# Tuning a minibinder against magnesium protoporphyrin IX methyltransferase

The target is magnesium protoporphyrin IX methyltransferase, an enzyme of chlorophyll biosynthesis. The site combines a largely hydrophobic helical surface with neighboring strands and loops.

Target sequence: MPSTTAAGHSSQKAVEKQAEKQEVKGYFETTGFERWNRIYSESEDVNKVQRNIRLGHQKTVDNVLAWLQEQGDLASRSFCDAGCGVGSLSLPLARLGAGSIAASDLSEAMVAEASRRAGEAGIAPGQLSFQASDLESLSGRYDTVICLDVFIHYPQAAAEEMVRHLAAMAEKHLIVSFAPYTPLLALLKGIGQLFPGPSKTTRAYTLREEGIVRAAAEAGFSPVRRNLNQAPFYFSRLIAFERTAC

Starting minibinder, 74 residues: QSEKEEKEERKNFTKPEAELLYLMAEMVSKAYGFTDEQRNKIFSVYNEGTKETGEIPLEKAQEIKDLLKKYANQ

The predicted pose of the binder on its target:
Amino acid sequence: MPSTTAAGHSSQKAVEKQAEKQEVKGYFETTGFERWNRIYSESEDVNKVQRNIRLGHQKTVDNVLAWLQEQGDLASRSFCDAGCGVGSLSLPLARLGAGSIAASDLSEAMVAEASRRAGEAGIAPGQLSFQASDLESLSGRYDTVICLDVFIHYPQAAAEEMVRHLAAMAEKHLIVSFAPYTPLLALLKGIGQLFPGPSKTTRAYTLREEGIVRAAAEAGFSPVRRNLNQAPFYFSRLIAFERTAC
Amino acid sequence: QSEKEEKEERKNFTKPEAELLYLMAEMVSKAYGFTDEQRNKIFSVYNEGTKETGEIPLEKAQEIKDLLKKYANQ
Repeated sequence: MPSTTAAGHSSQKAVEKQAEKQEVKGYFETTGFERWNRIYSESEDVNKVQRNIRLGHQKTVDNVLAWLQEQGDLASRSFCDAGCGVGSLSLPLARLGAGSIAASDLSEAMVAEASRRAGEAGIAPGQLSFQASDLESLSGRYDTVICLDVFIHYPQAAAEEMVRHLAAMAEKHLIVSFAPYTPLLALLKGIGQLFPGPSKTTRAYTLREEGIVRAAAEAGFSPVRRNLNQAPFYFSRLIAFERTAC
Repeated sequence: QSEKEEKEERKNFTKPEAELLYLMAEMVSKAYGFTDEQRNKIFSVYNEGTKETGEIPLEKAQEIKDLLKKYANQ
């Protein structure tokens, strides 16, 4: 019986594509665009939405990598990647020579895929390790703690508490990104109500930056860099904080 | 205080935000089968609002939303 299974490369590509679709689907559902996905799931328009979300997230990751490279000294620094997904940040950061990276995600499936990608890339477990964990259970101390696009699941007060929690784990740097409150998202909610069908949208939270900055300040961190990374269907406020000198 | 801060903040949607509005307007127009005349009205407001920078003023974006709701409720 000849095997009709795809070659090893083809199987890995299919798994990677599915994991990427799952990441995009999760962001799409949490930002409130799921009504659009349900209506257009079999159309070319859905593929454009998913591509824009993926490209937007990649902009945020590339932005963080550029900032970390500018800071330098990566080989002597330890990193926590909280909410690592399939390793979109952790993998290239390891390749840039980061000293150690502790990566985590709530999804066991994401962690398994990220670990597989790291093994395939020849990245040693001593440099990059993965665990399945929620944010609240994370502990340890790291030169830099990074949490990208995870807070869209948290209402303002809970997101602020998570910022304080992560900041307590960070010795020098804290980097976060989140969906910012904007008048456009309020307007789009009104347009979205025009689409037929049941309105069972996953609650997606946009956050006021002032509260995030205040929560970080309460933990001794001040913002030193900001960017707004935008693409259609993707809006992410990125902030790098540094611990203030005493 | 916060009302004043909102009015003093950005009054134009960024180019990516305007592009998103365009795509949503097109999707709604398609879903409801808007006539050519209805689509032309909506997209003339969009084109006028974006012609200088690709950004769109909040007032124009609101006008587009109102037109979409009007035509969808016919």

All structures and outcomes here come from computation, and none has been measured experimentally. Each step makes one or more swaps in the parent, meaning the best binder so far.

## F13T/L20K/K65E

What follows when two hydrophobic residues in binder helix 1 turn polar and a helix 3 charge is reversed?

Computed binding drops sharply. In the parent, F13 touches target P183 and L184, L20 meets target L188, F233 and F235, and K65 lies against target L187 and I191. The variant has no reliable placement, but lost hydrophobic packing is a plausible cause.

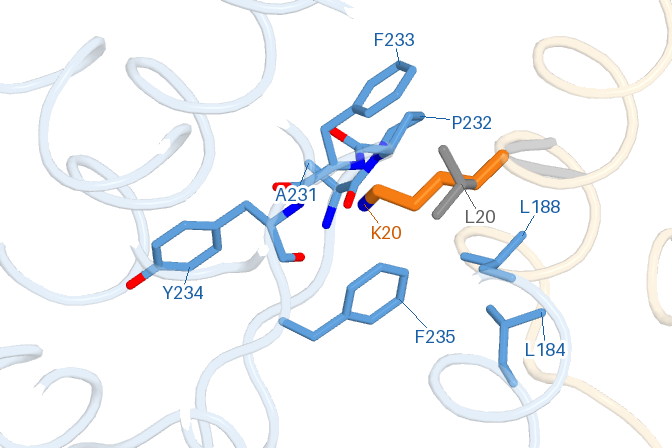
L20K overlaid on the parent's pose near target L188, F233 and F235, with the old side chain gray, the new one orange and target residues blue. These views use one predicted model apiece and draw its polar contacts as dashes; the description keeps to bonds found in a majority of the models.

## K65Y

How does tyrosine compare with lysine in helix 3?

The swap is predicted to be neutral and is not kept. The ring retains target L187 and I191 and adds G190 and L194, while the pose shifts and binder A31 and Y32 reach target P196. Extra contacts need not improve a design.

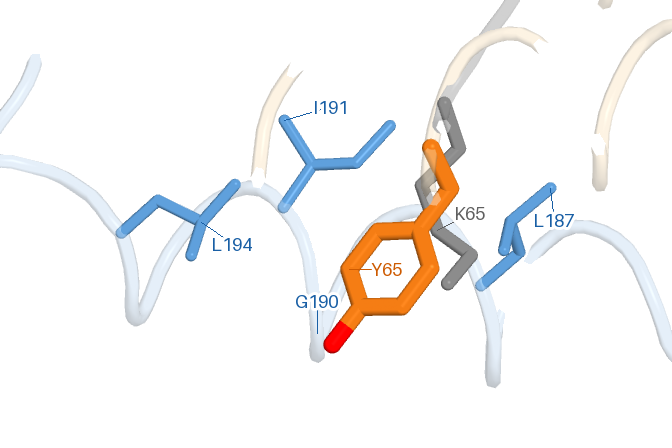
K65Y beside target L187, G190, I191 and L194.

## R10M/A31L/L68I

What if helix 1 gains hydrophobic bulk while helix 3 gains a beta-branched residue?

The design ranks lower. The parent's R10 and A31 have no stable target partners, whereas its L68 rests on target I191. Isoleucine might disturb that fit, but the new pose is uncertain and no swap is isolated.

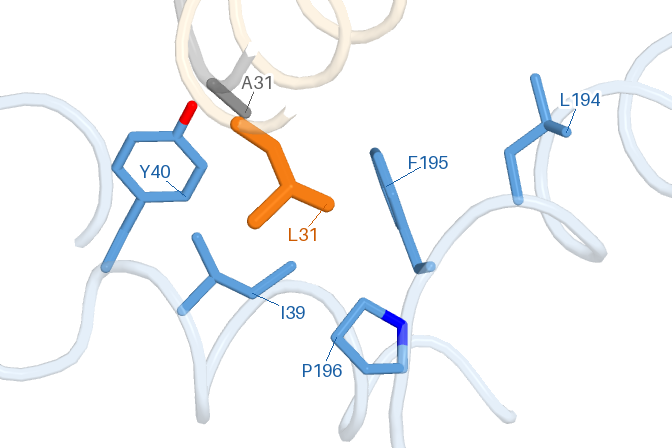
A31L near target Y40, L194, F195 and P196.

## F13L/A61D

How do leucine at 13 and aspartate at 61 fare together?

Predicted binding is weaker. Leucine removes the ring facing target P183 and L184, and aspartate puts a charge where binder A61 grazes target L187. Either could be costly on a nonpolar surface, though no dependable pose confirms this.

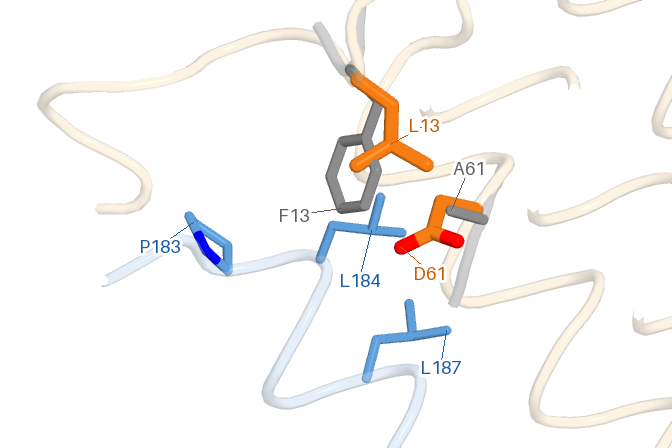
F13L/A61D overlaid on the parent's pose beside target P183, L184 and L187.

## E17T/V28L/K65Y

What happens when Y65 comes with threonine at 17 and leucine at 28?

This variant scores below the parent. Binder E17 originally meets target L184 and F235, and binder V28 meets target W36, L194 and F195. The new contacts are unresolved. Since K65Y alone is neutral, suspicion falls on the helix 1 swaps or the combination.

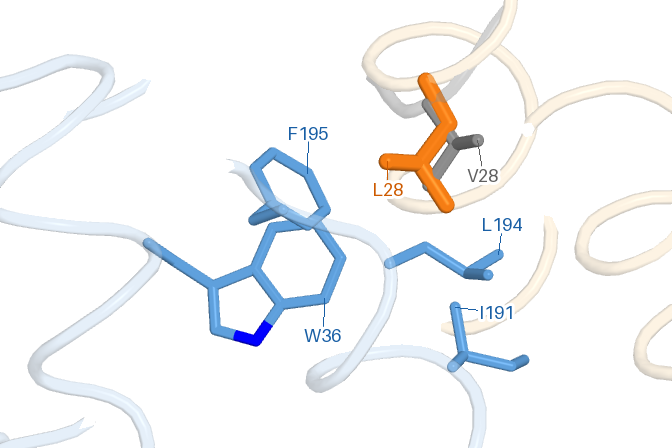
V28L superimposed on the parent's pose near target W36, I191, L194 and F195.

## T14N/K30L/L68M

What comes of asparagine and leucine in helix 1, with methionine in helix 3?

The set is predicted to be deleterious. In the parent, T14 hydrogen-bonds to target Q230, L68 touches target I191, and K30 has no lasting partner. Either interaction may suffer, but the variant cannot be placed well enough to tell.

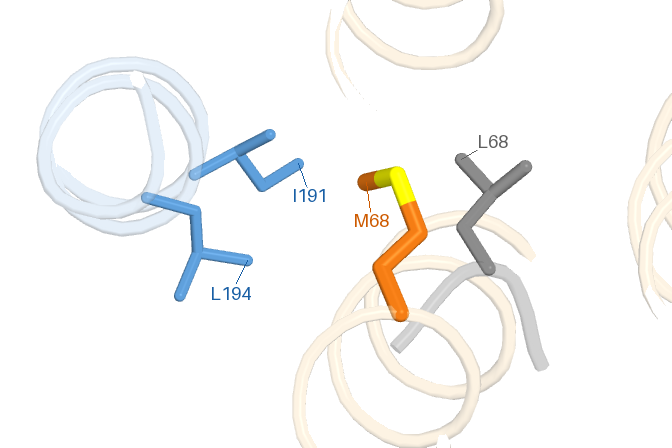
L68M beside target I191 and L194.

## E17V/K65Y

What if Y65 is paired with valine at 17?

Computed binding goes down, and the pose is again uncertain. Given the neutral result for K65Y alone, E17V is the likely cause. Valine, like threonine, is beta-branched, a shape that suits helices poorly and may fit awkwardly against target L184 and F235.

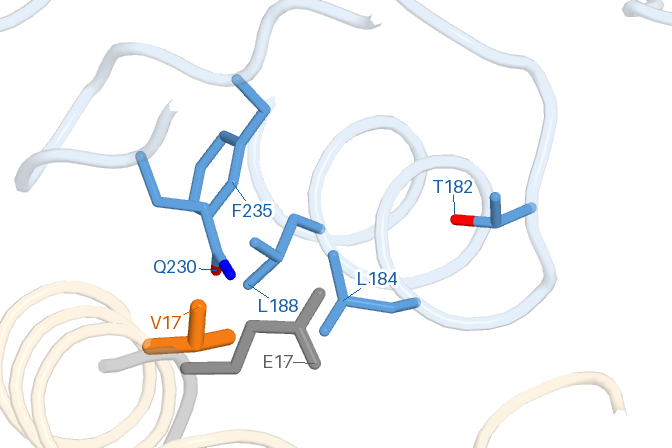
E17V near target L184, L188 and F235.

## P16T/L20Q/K65Y

And if Y65 is joined by threonine at 16 and glutamine at 20?

Predicted binding is much stronger, and this becomes the parent. In a shifted pose, binder T16 keeps proline's contacts with target Q230 and A231 and adds P232 and F235. Binder Q20 still lies against target L188 and F233, trades F235 for P232, and hydrogen-bonds to the F233 backbone. Binder Y65 again spans target L187 to L194.

Removing proline may relax the helix, while glutamine's amide satisfies a backbone group that leucine cannot. Their separate contributions are unknown.

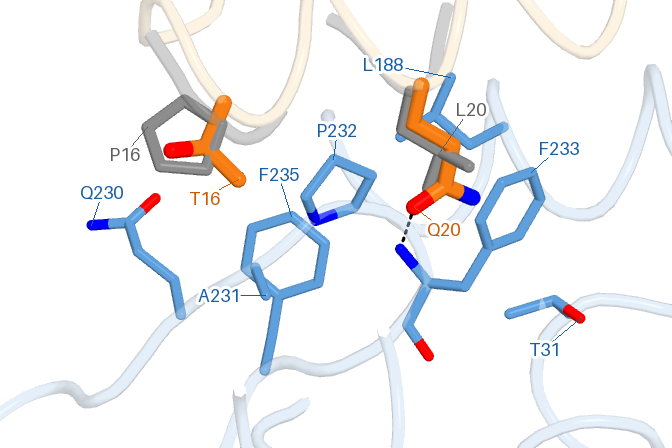
P16T/L20Q with target L188, Q230, A231, P232, F233 and F235.

## V28L

What does leucine at 28 do by itself in this parent?

It scores above valine and is carried forward. Binder V28 now touches only target F195, while the longer leucine also reaches L194, probably filling that hydrophobic patch better. A swap from an unsuccessful combination can thus help in another background.

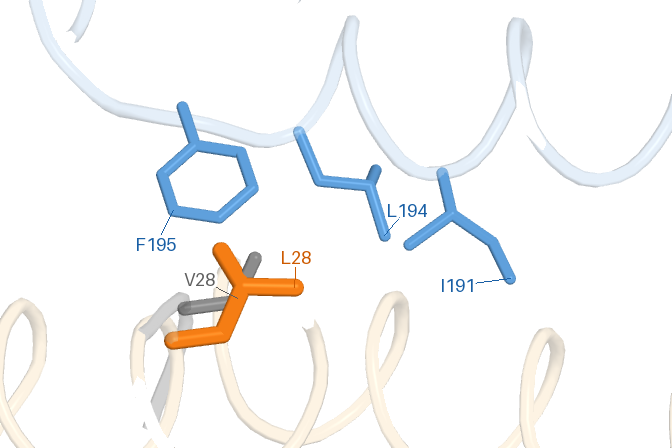
V28L beside target I191, L194 and F195.

## K11R/E17A

How does helix 1 respond to arginine at 11 and alanine at 17?

Computed binding goes up, and both swaps are kept. Position 11 makes no persistent target contact before or after. Binder A17 touches target L184, where glutamate had lain against L185, L188 and F235. Elsewhere, binder T14 loses its hydrogen bond to target Q230, but binder E9 gains one to the target L228 backbone, plus a salt bridge with target R237. Removing a charge from hydrophobic surroundings is a plausible explanation, though neither swap is tested alone.

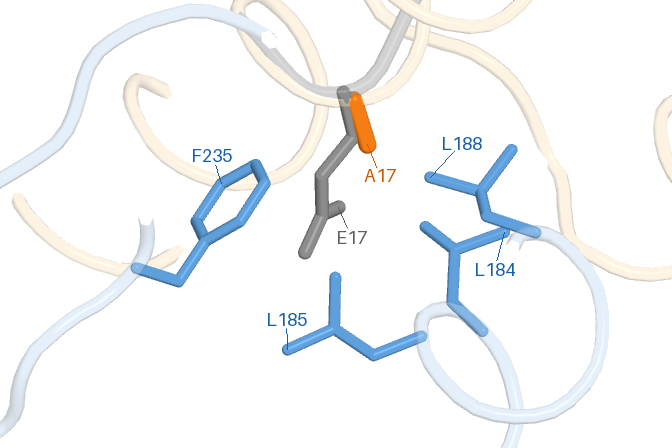
E17A among target L184, L185, L188 and F235.

## A17S/L58M

What about a hydroxyl at 17 and methionine at 58 in helix 3?

The pair ranks far lower. The parent's A17 and L58 both touch target L184, and the latter also meets target P183. Added polarity or altered shape could spoil this patch, but without a trustworthy pose the cause stays open.

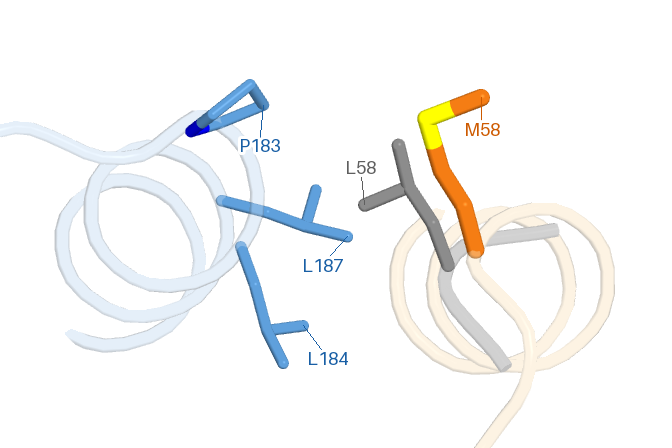
L58M overlaid on the parent's pose near target P183, L184 and L187.

## N12T

Does exchanging one small polar residue for another in helix 1 matter?

Predicted binding is far weaker. Binder N12 only brushes target Q230 and the variant has no clear placement, so the contacts do not explain the loss.

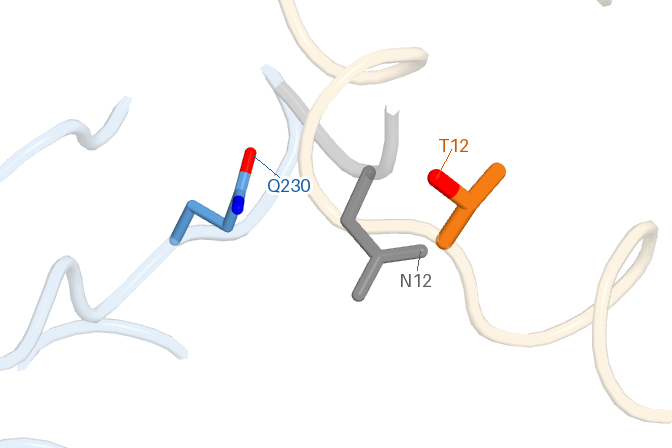
N12T superimposed on the parent's pose beside target Q230.

## Q1M

What does methionine do at the binder's N terminus?

Computed binding is essentially unchanged, so Q1 stays. Methionine rests against target R226, which glutamine hardly reaches, but a contact at a potentially mobile chain end may be worth little.

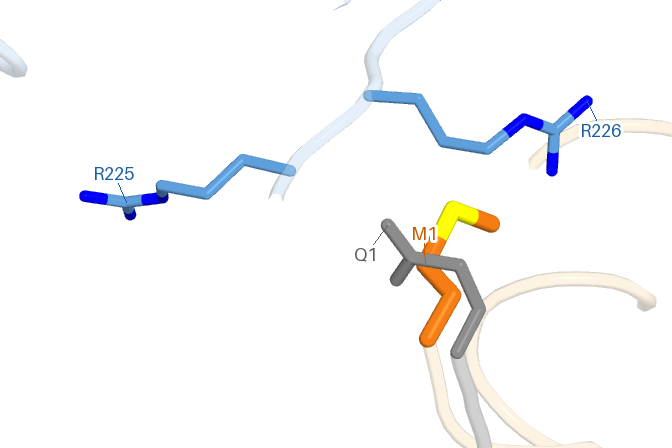
Q1M near target R225 and R226.

## L58R

How does arginine fare at 58?

It is predicted to be strongly deleterious. Binder L58 covers target P183 and L184, whose side chains cannot compensate a charge. That mismatch is the likely reason, although the new pose is unresolved.

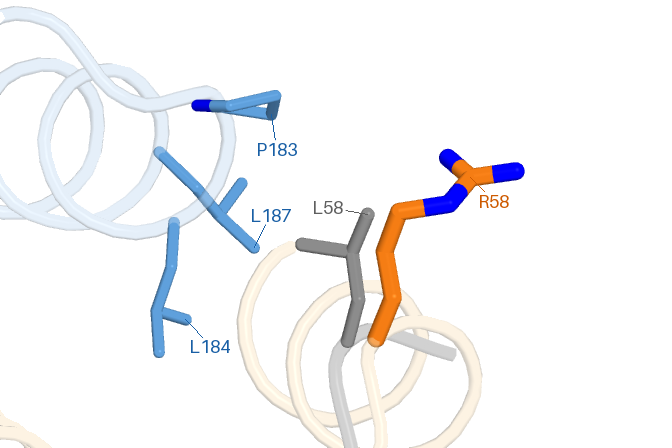
L58R overlaid on the parent's pose beside target P183, L184 and L187.

## L28M/Q62V

What follows from methionine in helix 1 and valine in helix 3?

The variant ranks about level with the parent and is set aside. Binder M28 keeps target L194 and F195 and adds I191, while binder V62 touches target L187 as glutamine did. Both seem to preserve the existing packing.

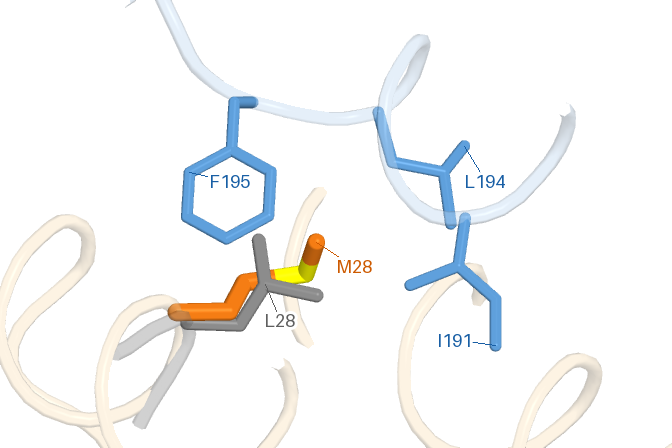
L28M beside target I191, L194 and F195.

## Q1D/F13E

What if positions 1 and 13 both become acidic?

The design scores far below the parent. Binder F13 by now nestles among target T182, L184, L185, L228 and F235. Glutamate hydrogen-bonds to T182 but gives up L184 and F235, and binder D1 loses a faint contact with target R226. The pose shifts, weakening the packing of binder T16 and breaking binder Q20's bond to the target backbone. Charge in the ring's hydrophobic pocket is the likelier cause, though Q1D may contribute.

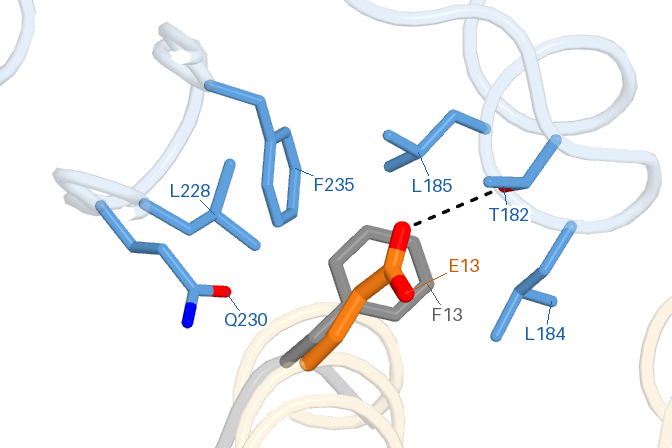
F13E among target T182, L184, L185, L228 and F235.

## L28Q

How does a polar amide compare with leucine at 28?

Predicted binding is about the same, and leucine remains. Glutamine keeps the contacts with target L194 and F195 and hydrogen-bonds to the target I191 backbone, which may offset the cost of its polarity.

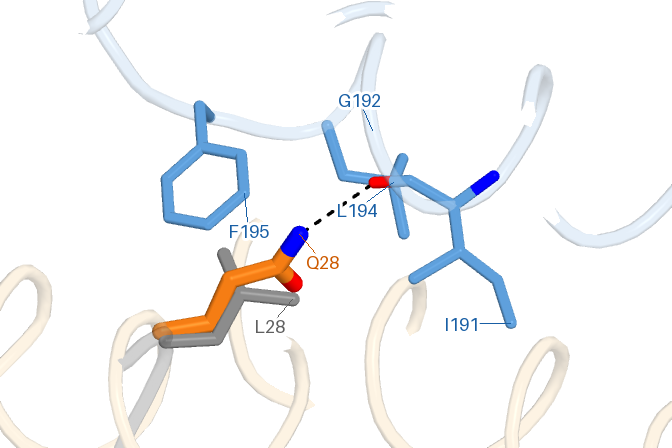
L28Q with target I191, G192, L194 and F195.

## T16G

What happens when position 16 loses its side chain?

Computed binding falls steeply. Binder T16 hydrogen-bonds to target Q230 and fits against A231, P232 and F235, whereas glycine scarcely reaches this surface. Lost packing and a more flexible helix probably outweigh a new hydrogen bond from the binder N12 backbone to target Q230.

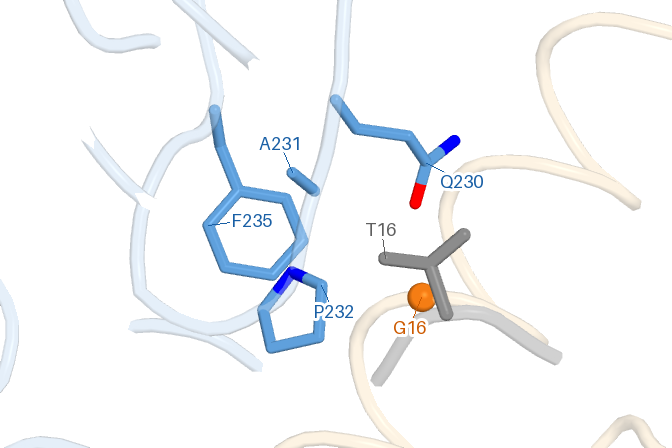
T16G near target Q230, A231, P232 and F235.

## What this target wants from a binder

The best design carries K11R/P16T/E17A/L20Q/V28L/K65Y and ranks far higher than the start.

Final sequence: QSEKEEKEERRNFTKTAAEQLYLMAEMLSKAYGFTDEQRNKIFSVYNEGTKETGEIPLEKAQEIYDLLKKYANQ

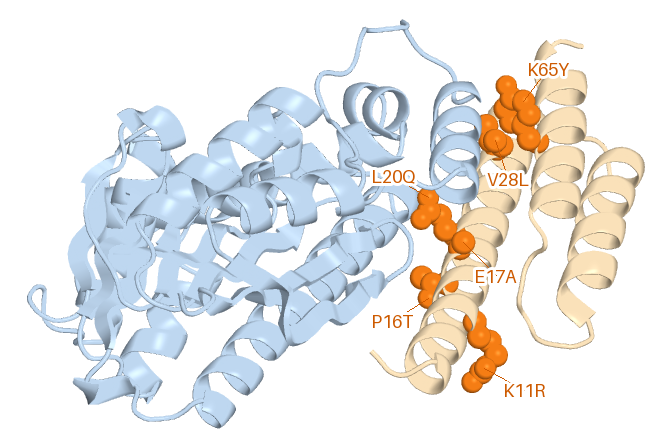
The final complex, with the target pale blue, the binder pale orange and side chains that differ from the start as orange spheres.

The predictions favor a hydrophobic face with well-placed polar partners. On binder helix 1, that means aromatic F13 in the pocket by target L184 and F235, threonine at 16 bonding to target Q230, small alanine at 17, and glutamine at 20 reaching the target F233 backbone. Position 28 appears to want more reach than valine, with leucine, methionine and glutamine performing alike. Salt bridges from binder E9 and K30 to target R237 and D45 flank this face, though their worth is not isolated.

On binder helix 3, leucine at 58 suits target P183 and L184, while binder Y65 and L68 cover target I191. The tyrosine is neutral when introduced alone.

The predictions argue against arginine at 58, glycine at 16 and threonine at 12. Less directly, combined swaps warn against replacing the ring at 13, placing lysine at 20, or using a beta-branched residue at 17.